Student: The target is bL17, a protein of the large ribosomal subunit, from the Terrabacteria group. The site is a mostly helical surface, approached by a 68-residue minibinder.

Target sequence: MRHQKARHLLGKPADQRKALLRSLTTELLRHEKITTTEARAKAVQSWAEKMVTLAKRGDLHARRQAAAYILDPEVVKKLFNETVTRFTERTGGYTQIVKIAPRMGDGAPMAVIQLL

Starting binder: GEYSEEEFEALLDRIREYLKKHPDVAEMLDQDEDGEVSEEDLRDFAERLIALFDLSPEEAAQYFYDDQ

Tutor: Every structure and binding outcome here is a computational estimate, and none has been measured. Mutations are always in the binder, and the residues they contact are the target's.

Student: E5, in helix 1, has no steady target contact. Is E5D good or bad for binding?

Tutor: Neither, by prediction. D5 also makes no lasting contact, which probably explains it. The starting sequence remains the working design.

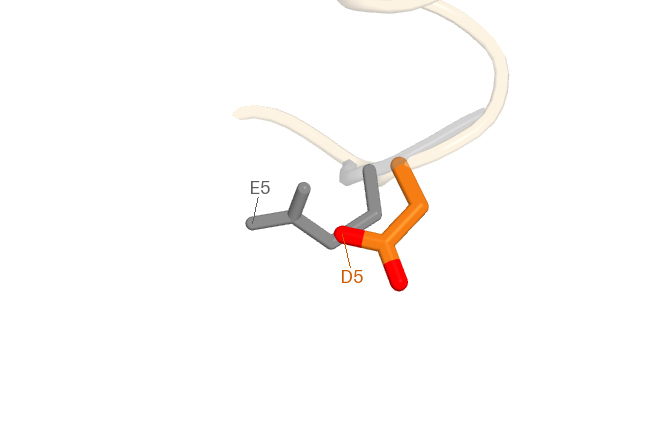
E5D, with the old binder laid onto the new pose and no target residue in range; close-ups show old side chains gray, new ones orange and target residues blue. Each close-up shows one of several predicted models, with close polar atoms joined by dashes; a bond that most other predictions lack is treated as absent in the text.

Student: In helix 3, E40 grazes R7, A51 touches P73 and has a backbone hydrogen bond with K77, and F53 rests on L60. Would E40W, A51R and F53I mature affinity?

Tutor: No, they erode predicted affinity and are dropped. The mutant cannot be placed reliably. Arginine near the target's K77 might be repelled, but no single mutation can be blamed.

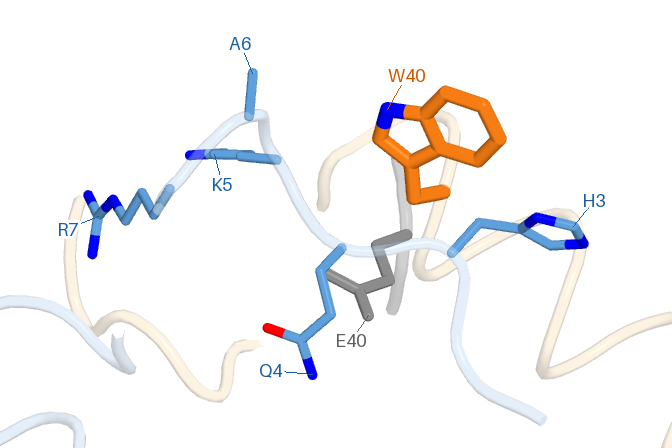
E40W beside target H3, Q4, K5, A6 and R7.

Student: M28 in helix 2 lies against W47, M51 and Q65, L52 in helix 3 meets V76 and K77, and P57 in helix 4 has no steady partner. How would M28D, L52E and P57A change the interaction?

Tutor: They would be expected to weaken it. No dependable pose emerges, plausibly because two hydrophobic contact residues become acids, which are costly to bury.

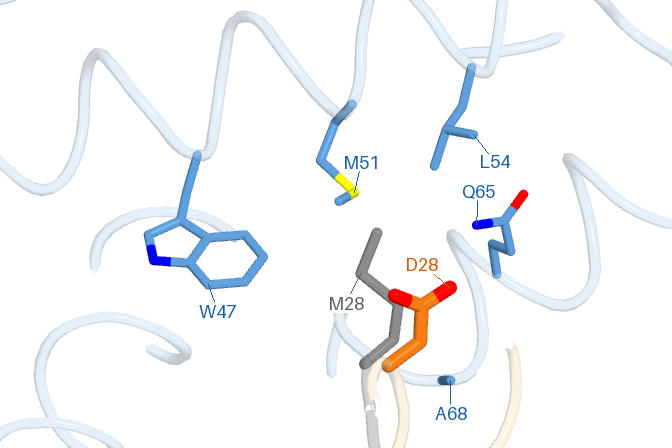
M28D, overlaid on the earlier pose, with target W47, M51, L54, Q65 and A68.

Student: Loop residue Q31 touches K18 and R22, while D32 sits near the like-charged D15. Gain, loss or no change from Q31L and D32L, plus E5H away from the interface?

Tutor: A predicted loss, with no trustworthy pose. Removing a repulsion sounds helpful, but leucines may suit this charged patch poorly.

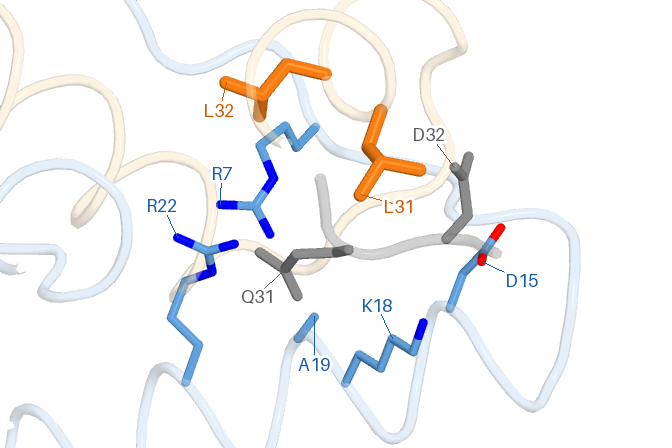
Q31L and D32L, overlaid on the earlier pose, near target D15, K18 and R22.

Student: Y63, in helix 4, leans on L60 and has a backbone hydrogen bond with R64. Is Y63E good or bad for binding?

Tutor: Good, the predictions say, and it enters the working design. E63 keeps the backbone bond and gives up the packing. An acid probably complements the positive R64, although no salt bridge appears in this mutant.

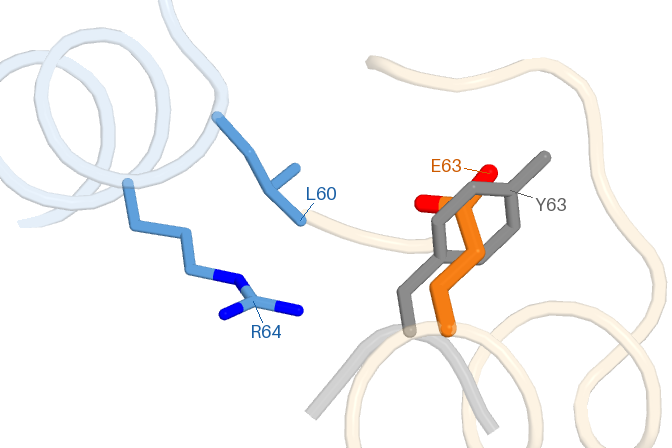
Y63E with target L60 and R64.

Student: F45 in helix 3 covers A67 and A68, F53 now touches L60 and R63, and E63 has that bond to R64. Would F45I, F53I and E63R count as affinity-maturing?

Tutor: No, modelled affinity falls sharply, and the pose is uncertain. Losing two aromatic rings and putting a positive charge beside the target's R64 could each contribute.

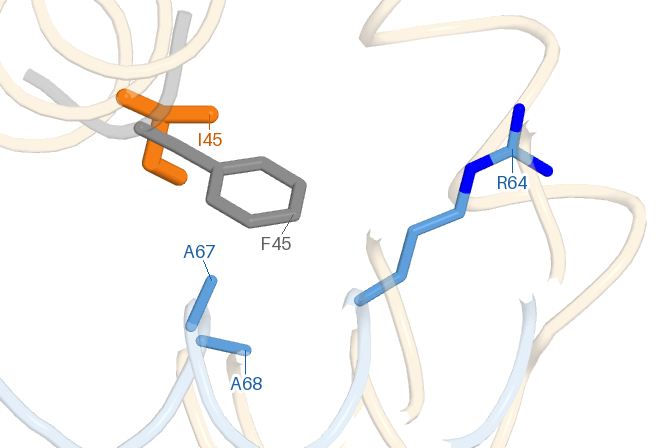
F45I, overlaid on the earlier pose, with target R64, A67 and A68.

Student: L29, in helix 2, sits against A68. How would L29P change the interaction?

Tutor: It is predicted to weaken it greatly, leaving no reliable placement. Proline lacks the backbone hydrogen that helices use for bonding, so it may distort this segment as well as remove leucine's packing.

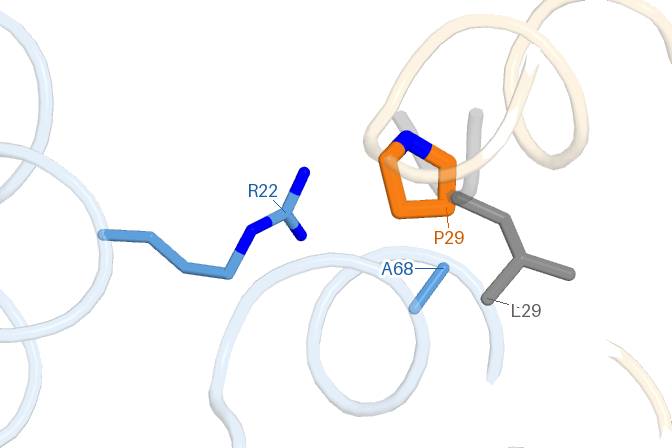
L29P, overlaid on the earlier pose, with target R22 and A68.

Student: M28 now touches Q65 and has a backbone bond with R22. A51 still meets P73 and K77, and A61 in helix 4 has no steady contact. Gain, loss or no change from M28F, A51E and A61V?

Tutor: A computed gain, and all three join the working design. F28 keeps the backbone bond and spreads across W47, Q65 and A68. E51 retains alanine's contacts but nears the like-charged E74, and V61 has no partner. The binder's E63 also gains a salt bridge to R64. The ring's broader packing is a plausible cause, but it isn't isolated.

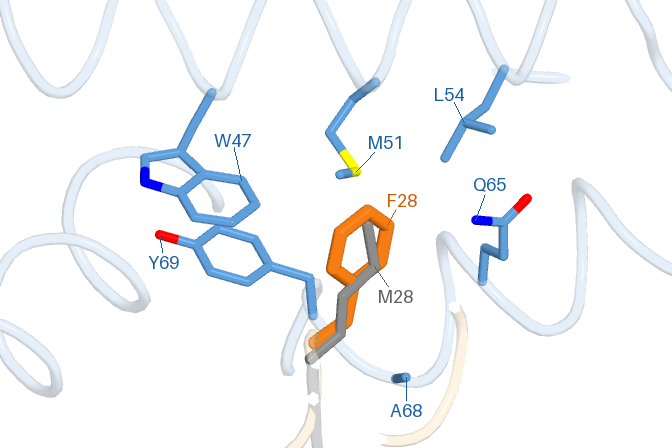
M28F among target W47, M51, L54, Q65, A68 and Y69.

Student: So E63 holds R64 by both a backbone bond and a salt bridge. Good or bad for binding: E63L?

Tutor: Bad, in the model. L63 keeps the backbone bond and reaches the target's L60, but the salt bridge goes. As with the original tyrosine, packing seems to be worth less here than negative charge.

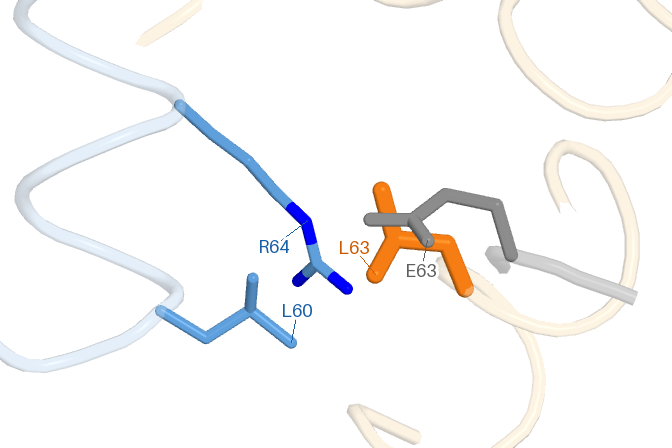
E63L with target L60 and R64.

Student: L52 nestles against V76 and K77. Would L52F be an affinity-maturing change?

Tutor: No, it severely erodes predicted affinity. Without a credible pose the reason is a guess, but a rigid, larger ring may not fit where leucine does.

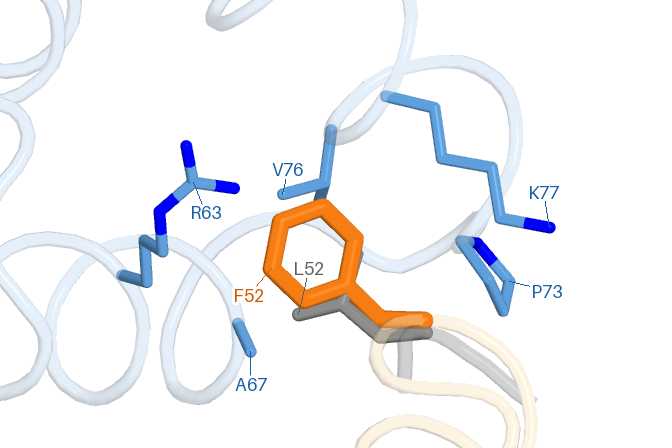
L52F with target R63, A67, P73, V76 and K77.

Student: F28 covers W47, Q65 and A68, E51 meets P73 and K77, and F53 touches L60 and R63. How would F28W, E51D and F53L change the interaction?

Tutor: They would weaken it, by prediction. W28 reaches M51 and L54 but leaves A68, D51 adds a salt bridge to K77, and L53 loses R63. Elsewhere, the binder's D24 loses its hydrogen bond to H61, and E63 its salt bridge. Those losses may outweigh the additions.

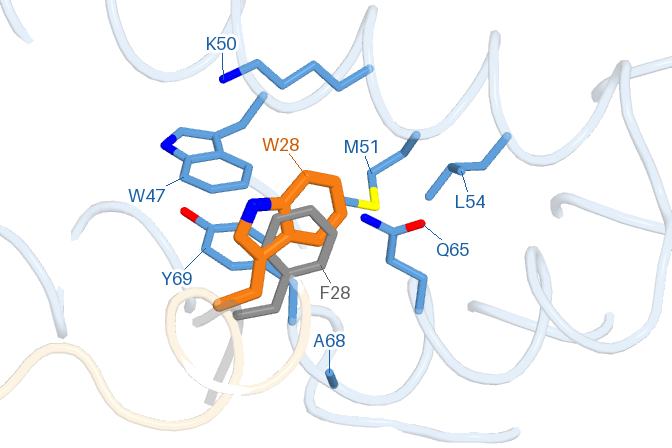
F28W with target residues including W47, M51, L54, Q65 and A68.

Student: From those same F28 and F53 contacts, and with L49 in helix 3 brushing R64 and A67, is it gain, loss or no change from F28Y, L49F and F53Q?

Tutor: A large predicted loss. Y28 adds M51 and Y69, but F49 stays marginal and Q53 hardly reaches L60. The target's R64 also loses its salt bridge with E63 and its packing with F64. Extra contact at position 28 apparently cannot make up for loosening that patch.

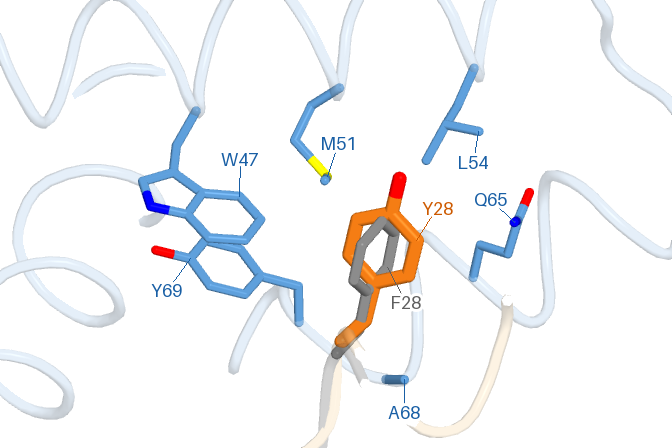
F28Y among target W47, M51, L54, Q65, A68 and Y69.

Student: Y18, in helix 1, hydrogen-bonds to H61 and lies against R64. Is Y18D good or bad for binding?

Tutor: Very bad, as computed, with no settled pose. Aspartate is probably too short to do either job, even with a charge that suits R64.

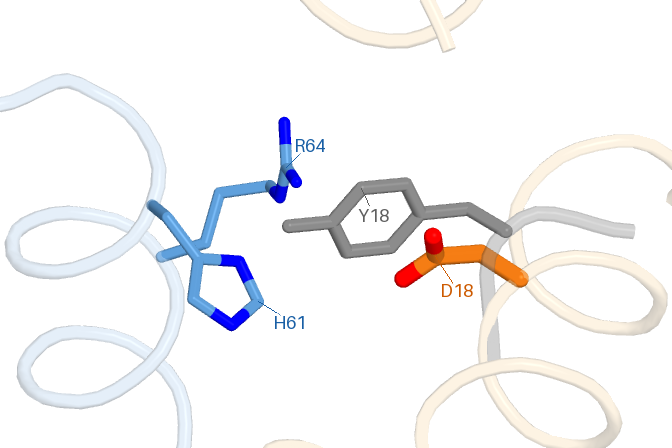
Y18D with target H61 and R64.

Student: R48, in helix 3, hydrogen-bonds to the backbone of A67 and I70 and lies along L71 and P73. Would R48I mature affinity?

Tutor: No, expected affinity drops steeply, and the binder's position becomes unclear. Isoleucine's side chain cannot donate hydrogen bonds, so it likely forfeits arginine's hold on the carbonyls where a target helix ends.

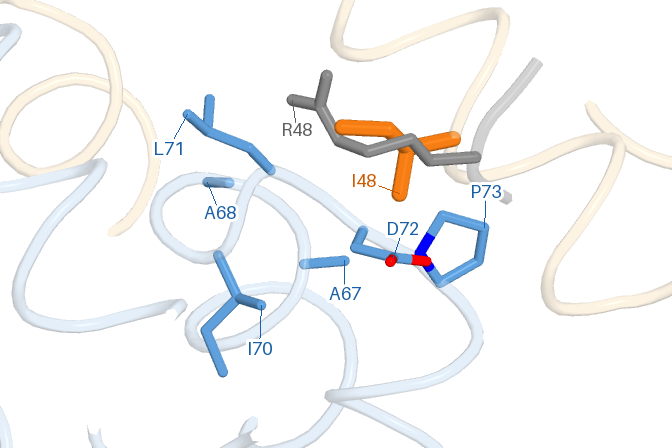
R48I with target A67, A68, I70, L71, D72 and P73.

Student: D24 in helix 2 bonds to H61, F28 covers the W47 patch, and loop residue E33 has no steady contact. How would D24P, F28S and E33A change the interaction?

Tutor: They would weaken it greatly in the model, which finds no convincing pose. Proline removes a hydrogen-bonding side chain and serine offers little packing surface, so either might be responsible.

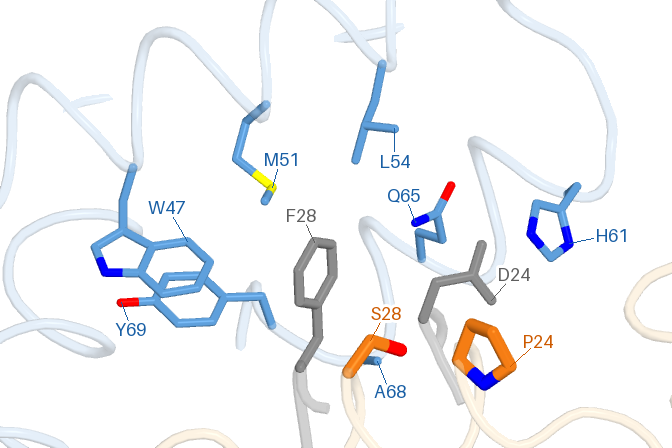
F28S and D24P, overlaid on the earlier pose, near target W47, M51, H61 and Q65.

Student: The binder's A60, in helix 4, has no steady target contact. Gain, loss or no change from A60L?

Tutor: A large predicted gain, so the working design takes it. The leucine makes no lasting contact either. Elsewhere, binder D24 now packs against Q65 and R48 bonds to the backbone of A68, while E51 nears the like-charged D72 and E63 loses its backbone bond. These shifts don't clearly explain the gain; better packing within the binder is one possibility.

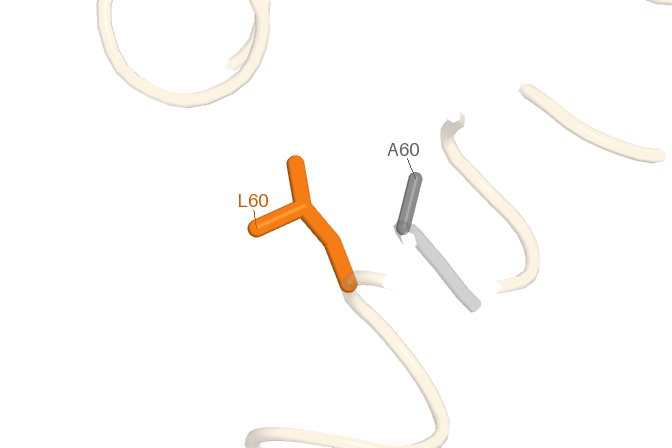
A60L, with no target residue near enough to draw.

Student: Loop residue D30 skims R22, F45 covers A67 and A68, and E63 touches the target's L60 and salt-bridges to R64. Are D30S, F45K and E63Q good or bad for binding?

Tutor: Very bad, by prediction, and no pose is reliable. Lysine probably suits the alanine patch poorly, and glutamine cannot form the salt bridge, but their effects can't be separated.

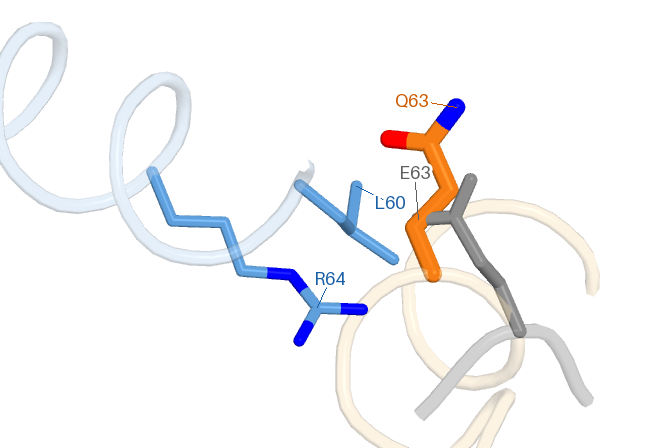
E63Q, overlaid on the earlier pose, with target L60 and R64.

Student: Q31, in the loop, now only grazes R22. Would Q31L alone be affinity-maturing?

Tutor: No, predicted affinity stays about flat, so Q31 remains. L31 just brushes K18, while binder D24 and L49 lose their packing against Q65 and R64, respectively. Position 31 seems peripheral, which hints that the earlier loss involving Q31L depends on its companion mutations, though the background differs.

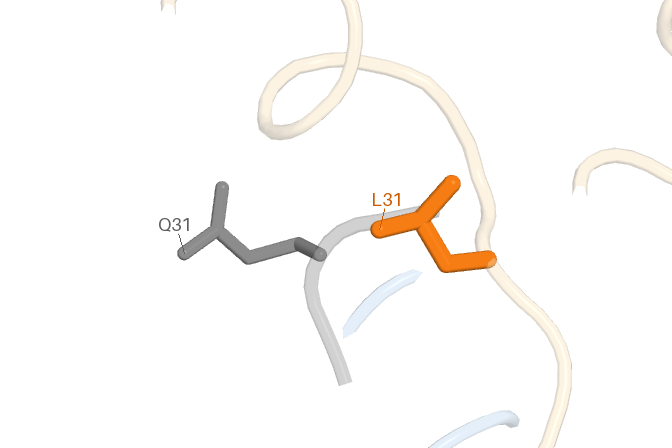
Q31L, with the old binder laid onto the new pose and no target residue near enough to draw.

Student: Which design comes out best overall?

Tutor: The one carrying M28F, A51E, A60L, A61V and Y63E, which is predicted to bind far better than the start and has a confidently modelled interface.

Final binder: GEYSEEEFEALLDRIREYLKKHPDVAEFLDQDEDGEVSEEDLRDFAERLIELFDLSPEELVQEFYDDQ

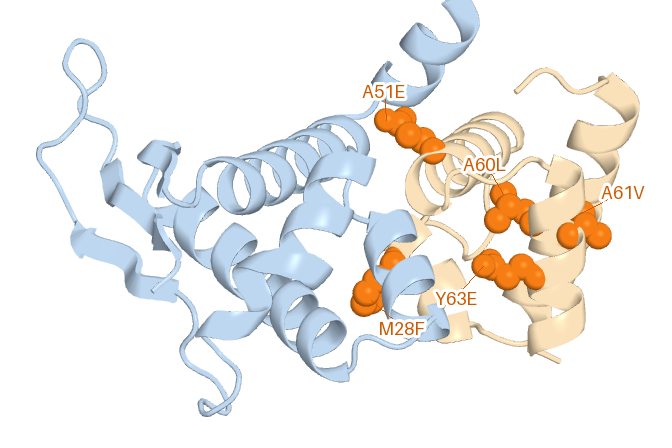
The final complex, with the target pale blue, the binder pale orange and side chains changed from the start as orange spheres.

Student: What does this target want from a binder?

Tutor: The predictions favor surrounding the target's L60, H61 and R64 with aromatics at binder positions 18, 53 and 64 and acids at 24, 63 and 67. They favor phenylalanine at 28 against W47, L29 and F45 over the target's alanines, R48 bonding to its backbone, and leucine at 52 beside V76. Single mutations support the choices at 18, 29, 48, 52 and 63, along with leucine at binder position 60, away from the interface. The rest is inferred from contacts or combined mutations.

They disfavor proline in helix 2, a ring at 52, losing the acid at 63 or the arginine at 48, and trading the aromatics at 18, 28, 45 or 53 for small polar or charged side chains.